# A nanobody against a Mesoflavibacter endonuclease domain

The site posed a problem of mixed chemistry: a binder had to cover hydrophobic side chains on a mostly helical surface while accommodating the polar and charged groups among them. The target was an endonuclease domain-containing protein from an unclassified Mesoflavibacter. All structures and binding effects here were predicted by computer, and none was measured.

Target sequence: MYRKRIHSKTELKGLRAELRQSLTPAEAFLWSHLKAKQFHDLRFNRQHSIGYYIVDFYCAKLKLIIELDGEVHNNAVQAEKDQLRTNYLNSLGYTVIRFENKMVFDNLTSVFRSLEEYIS

Starting nanobody: QVQLQESGGGLVQPGGSLRLSCSASGSISGMFSMGWYRQALGKQRELVANILESGSTSYIDSVKGRFTISRDNAKNMVYLQMNSLKPEDTAVYFCNAFLMNRRNPALAELYWGQGTQVTVSS

Residues are numbered sequentially along each chain, without an antibody scheme, and belong to the binder unless marked as the target's. Each trial was compared with the parent sequence, the best design up to that point.

## CDR3 and CDR1 at the helical face

Trial 1 made L110R in CDR3, where leucine had rested against target S32 and H33. With this substitution, binding would probably be severely compromised. No reliable pose emerged, perhaps because a long, charged side chain could not replace compact hydrophobic packing.

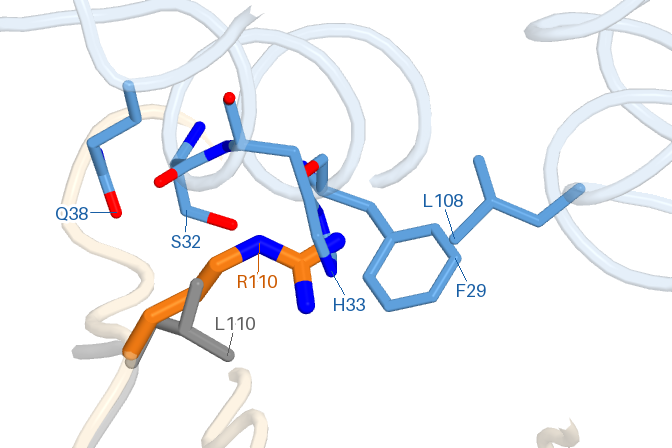
L110R laid onto the earlier pose near target S32 and H33, with the old side chain gray, the new one orange and target residues blue. In every panel, a dashed line is a polar contact in that particular model; the description keeps to bonds found in a majority of the models.

Trial 2 combined F32I/P105Y. F32 in CDR1 had contacted target F105, and P105 in CDR3 had lain along target L23, T24 and P25. The predicted effect on binding was strongly detrimental. The complex was left uncertain, and the loss of the aromatic ring could not be separated from that of the proline.

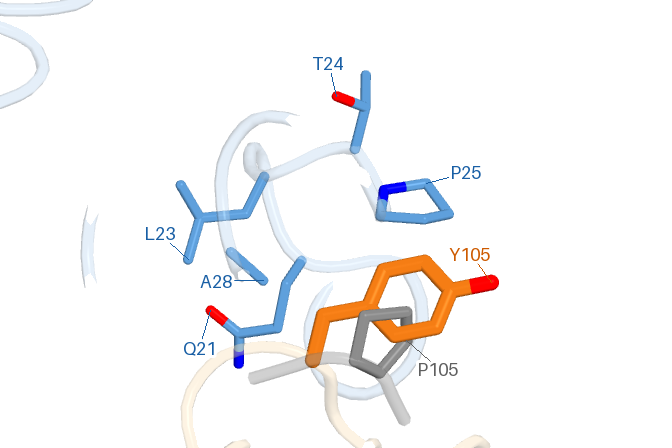
P105Y near target L23, T24 and P25.

Trial 3 made F98L/L110I in CDR3. F98 had covered target A28, F29 and S32, next to the patch held by L110. The variant was predicted to engage the target far less tightly than the parent sequence, and it had no dependable pose. Both replacements were hydrophobic, so shape probably mattered at one or both positions.

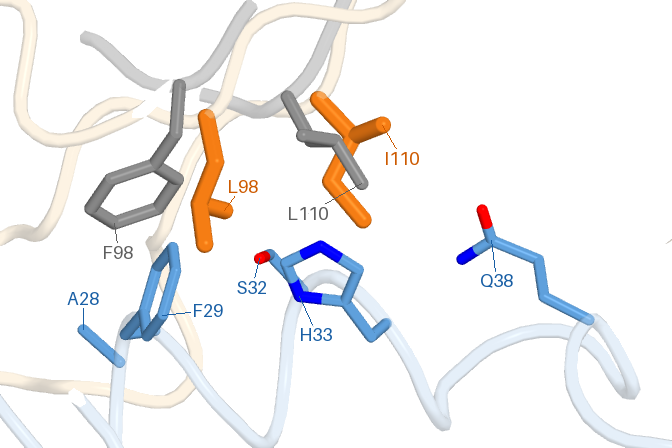
F98L/L110I laid onto the earlier pose near target A28, F29, S32 and H33.

Trial 4 made M31I at a CDR1 position with no persistent target contact. With M31I, the binder likely ranked above the parent sequence in predicted binding, and the substitution was carried forward. Isoleucine made no lasting contact either, and framework Y37 lost its packing on target H33. The contacts did not explain the gain, though a branched side chain might have steadied the loop.

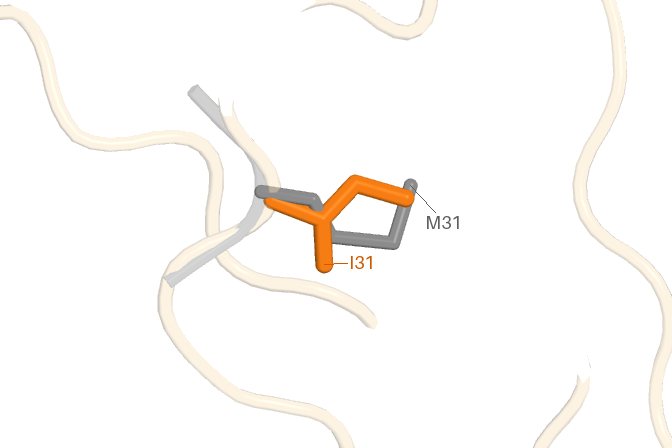
M31I, with no target residue close enough to draw.

## CDR2 and CDR1 around target F105 to T109

Trial 5 made S58H/Y59Q in CDR2. S58 had touched target N107 and T109, and Y59 had formed a backbone hydrogen bond with target T109. Modeling suggested that the binder lost much of its affinity, and it could not be placed with confidence. Histidine may have crowded the contact, or losing tyrosine may have disturbed the backbone.

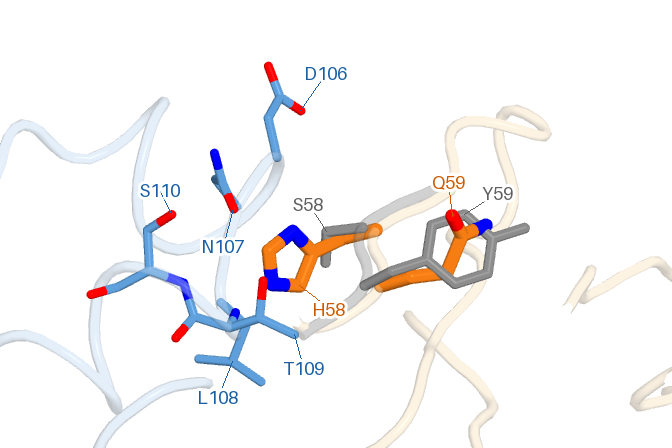
S58H/Y59Q laid onto the earlier pose near target N107, L108 and T109.

Trial 6 made N50R in CDR2, where asparagine had only grazed target F29 and F105. With arginine there, binding would probably be greatly weakened. No convincing pose was found, plausibly because a large cation was hard to bury beside two phenyl rings.

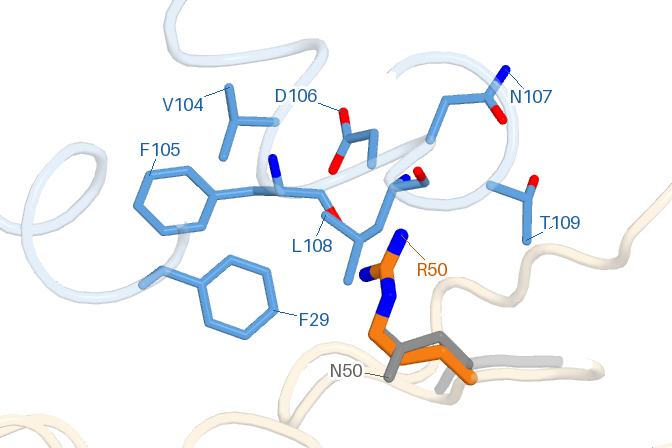
N50R laid onto the earlier pose near target F29 and F105.

Trial 7 made F32L, replacing the ring that met target F105. The computed effect was very unfavorable, and the pose became unreliable. Leucine kept the hydrophobicity, which suggested that this contact needed the broad, flat face of phenylalanine.

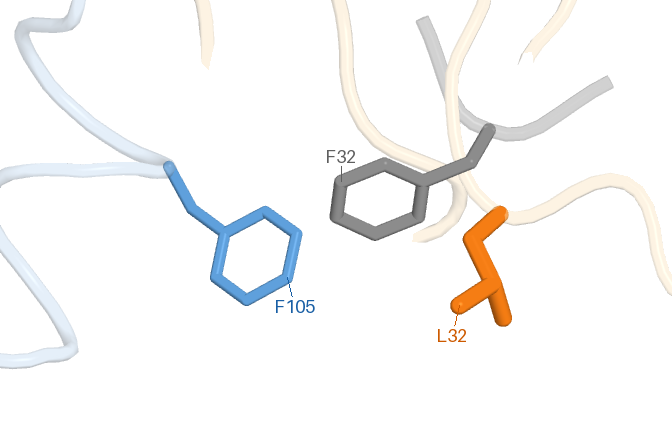
F32L beside target F105.

## CDR3 and neighboring CDR2 positions

Trial 8 made P105Q at the contact with target L23, T24 and P25. This binder was expected to hold the target much less tightly than the parent sequence. It had no well-defined pose. Proline both restricts the backbone and offers a nonpolar ring, and glutamine probably supplied neither benefit.

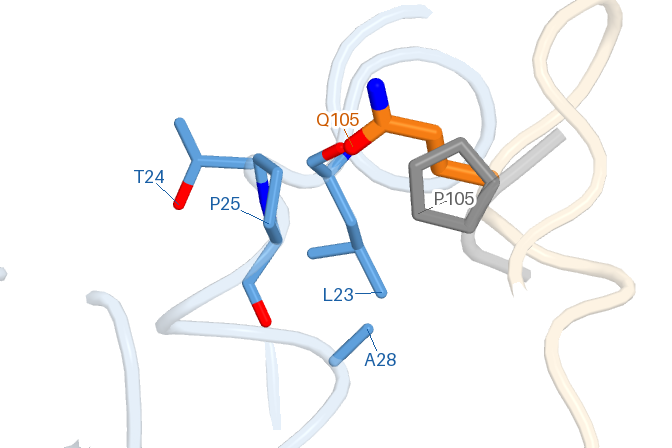
P105Q near target L23, T24, P25 and A28.

Trial 9 made L110Y, exchanging the leucine on target S32 and H33 for an aromatic residue. The variant was predicted to rank far below the parent sequence as a binder. Its placement was uncertain, possibly because the ring or its hydroxyl did not fit.

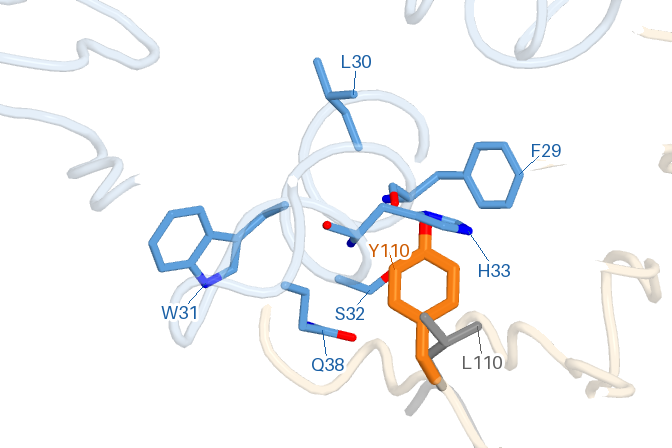
L110Y laid onto the earlier pose near target S32, H33 and Q38.

Trial 10 made L110F at the same contact with target S32 and H33. Modeling indicated a large loss of affinity, again without a trustworthy pose. Since phenylalanine lacks the hydroxyl, ring bulk or shape seemed the likelier trouble for both aromatics.

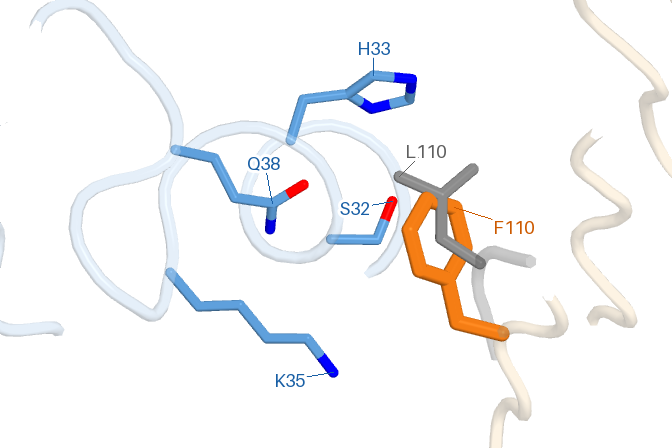
L110F near target S32, H33, K35 and Q38.

Trial 11 paired N50I/P105S. The asparagine had brushed target F29 and F105, and the proline had covered target L23 to P25. With both replaced, binding would probably be badly impaired. No pose could be trusted. Losing proline might have been enough, as in trial 8, so isoleucine could not be judged separately.

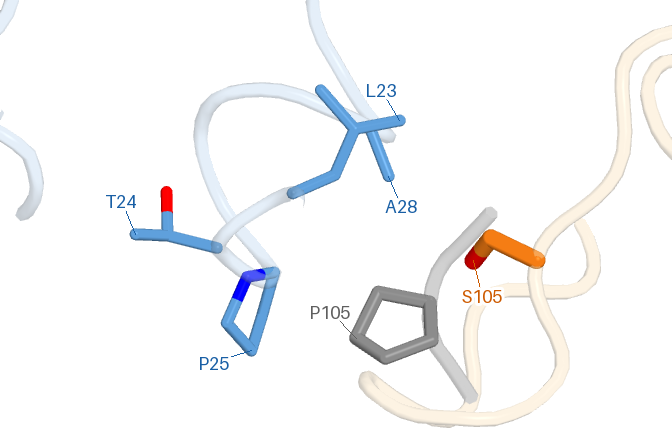
P105S laid onto the earlier pose near target L23, T24 and P25.

Trial 12 made E53S in CDR2, where glutamate had no consistent target contact. The predicted effect was sharply detrimental, and the complex was no longer well defined. The contacts offered no explanation, although a role in loop shape or overall charge was possible.

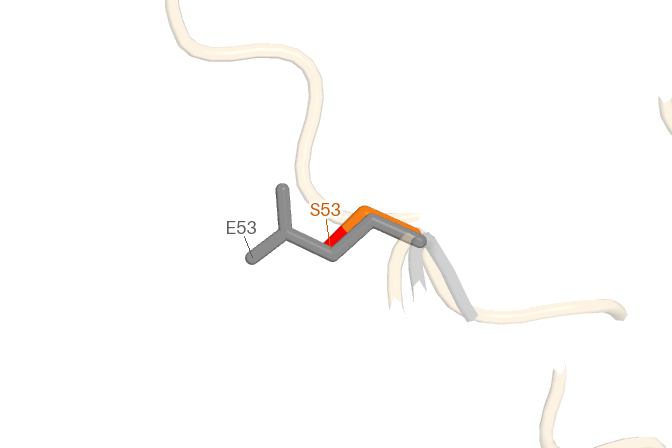
E53S laid onto the earlier pose, with no target residue close enough to draw.

Trial 13 made L110R in the parent sequence that now carried M31I, removing the leucine from target S32 and H33. The variant was computed to engage the target far less tightly. As in trial 1, no credible pose appeared, consistent with a need for leucine's size and shape.

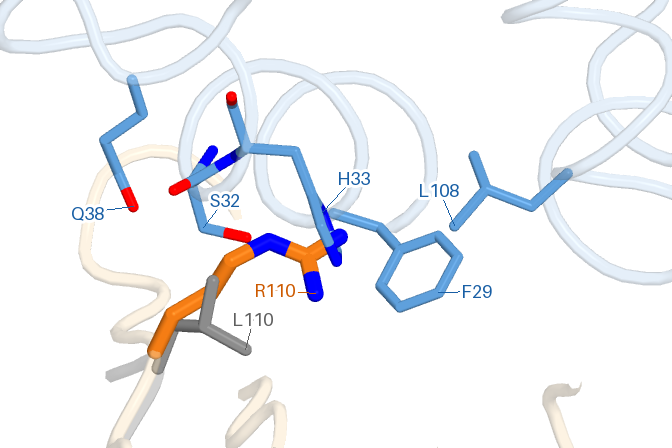
L110R laid onto the earlier pose near target F29, S32 and H33.

Trial 14 made A106G in CDR3, where alanine had lightly touched target L23. With A106G, the binder likely ranked below the parent sequence in modeled binding. The pose shifted, and glycine skimmed target R20, Q21 and R46. F32 reached target P25, Y37 regained target H33, and L47 made a backbone hydrogen bond to target T109. However, S33 left target F29, and L47 lost its packing on target T109 and F112. A more flexible loop may have let the binder slip from that hydrophobic contact.

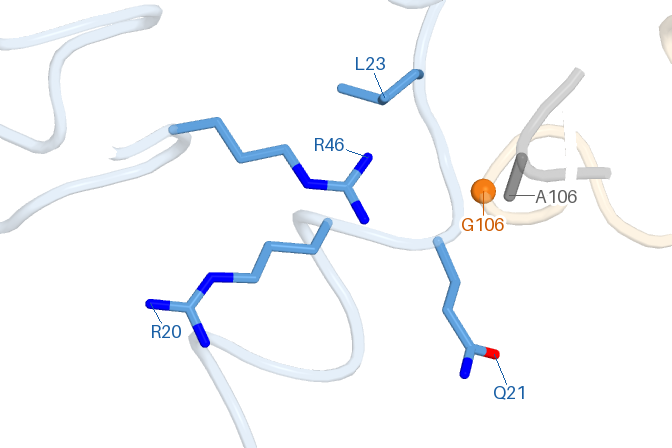
A106G near target R20, Q21, L23 and R46.

Trial 15 made A108Y in CDR3, where alanine had made glancing contact with target A28. Modeling suggested a steep drop in affinity and gave no reliable pose. There was probably too little room for a ring against the helix.

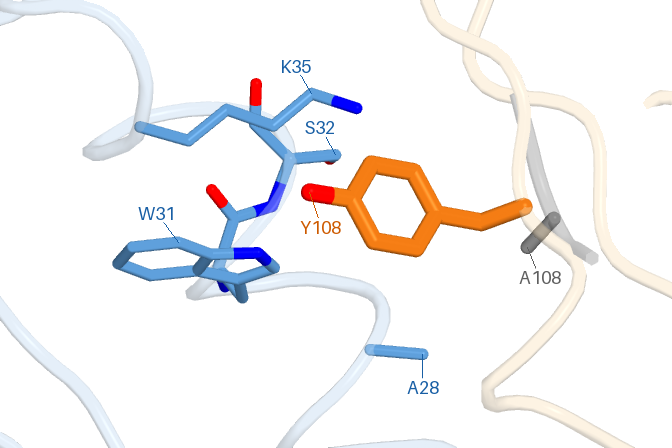
A108Y laid onto the earlier pose near target A28, W31 and S32.

Trial 16 made A108S at the same light contact with target A28. With this substitution, binding would probably be improved, and the variant became the parent sequence. Serine still only grazed target A28, but F32 gained packing on target F29. A small polar side chain may have settled the loop without crowding the helix.

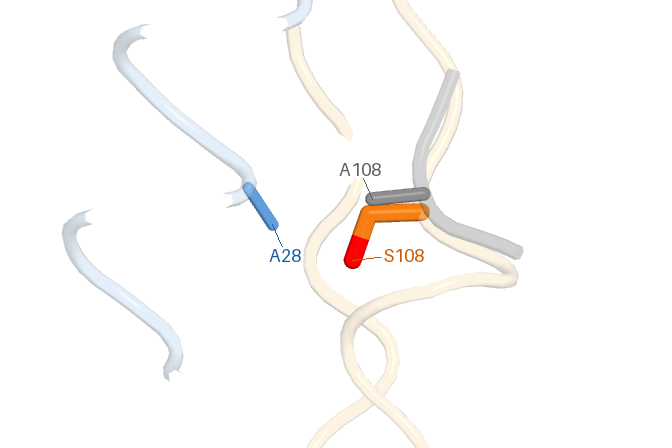
A108S beside target A28.

## The CDR2 edge and the base of CDR3

Trial 17 combined S56I/S58D in CDR2. S56 had scarcely reached target D106, while S58 had lain against target N107 and T109. The predicted effect was favorable, and both substitutions were kept. I56 packed against target D106. D58 contacted target D106, N107 and T109, hydrogen bonding to the backbone of target L108 and T109 and to the side chain of target T109. The Y59 backbone bond to target T109 was lost. A short carboxylate can accept bonds from backbone amides at a helix start, as the histidine of trial 5 may have been unable to do, but neither substitution was tested alone.

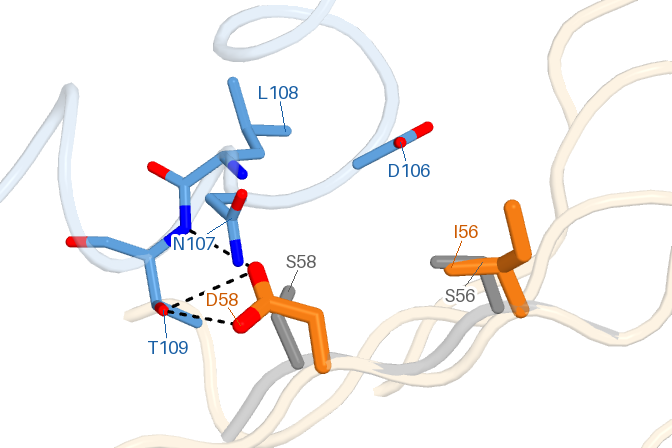
S56I/S58D near target D106, N107, L108 and T109.

Trial 18 made N96Q at the base of CDR3, where asparagine had just reached target H33. The variant was predicted to engage the target about as tightly as the parent sequence and was not kept. The longer glutamine formed a hydrogen bond to target H33, whose benefit may have been offset by the cost of shedding water and ordering the side chain.

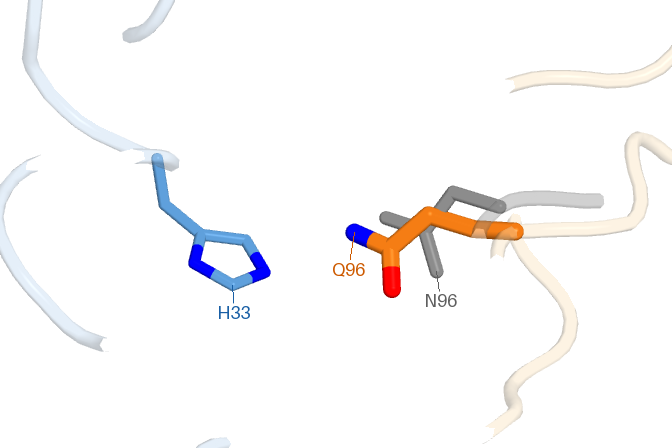
N96Q beside target H33.

## What the target asks of a binder

The best design, from trial 17, carried M31I/S56I/S58D/A108S. It was predicted to bind far better than the starting nanobody, with a confidently modeled interface.

Final sequence: QVQLQESGGGLVQPGGSLRLSCSASGSISGIFSMGWYRQALGKQRELVANILESGITDYIDSVKGRFTISRDNAKNMVYLQMNSLKPEDTAVYFCNAFLMNRRNPALSELYWGQGTQVTVSS

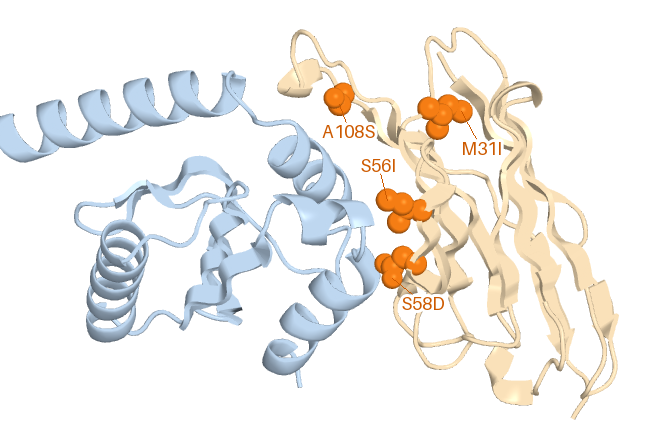
The whole final complex, with the target pale blue, the binder pale orange and the changed side chains as orange spheres.

The predictions favored closely fitted hydrophobic contacts: aromatic F32 on target F29 and F105, proline at 105 on target L23 to P25, and leucine at 110 on target S32 and H33. F98 covered target A28, F29 and S32, though it was never changed alone. The framework contributed too, with L47 on target L108, T109 and F112, D61 in a salt bridge with target R113, and Y37 and W112 hydrogen bonded to target H33 and Q38, respectively.

Around this core, the predictions favored isoleucine at 31, a small serine at 108, and hydrophobic I56 together with the hydrogen bond acceptor D58 against target D106 to T109. They argued against arginine at 50 or 110, aromatic rings at 108 or 110, glycine at 106, and replacing F32 or P105. They also favored keeping E53, despite its lack of a steady contact.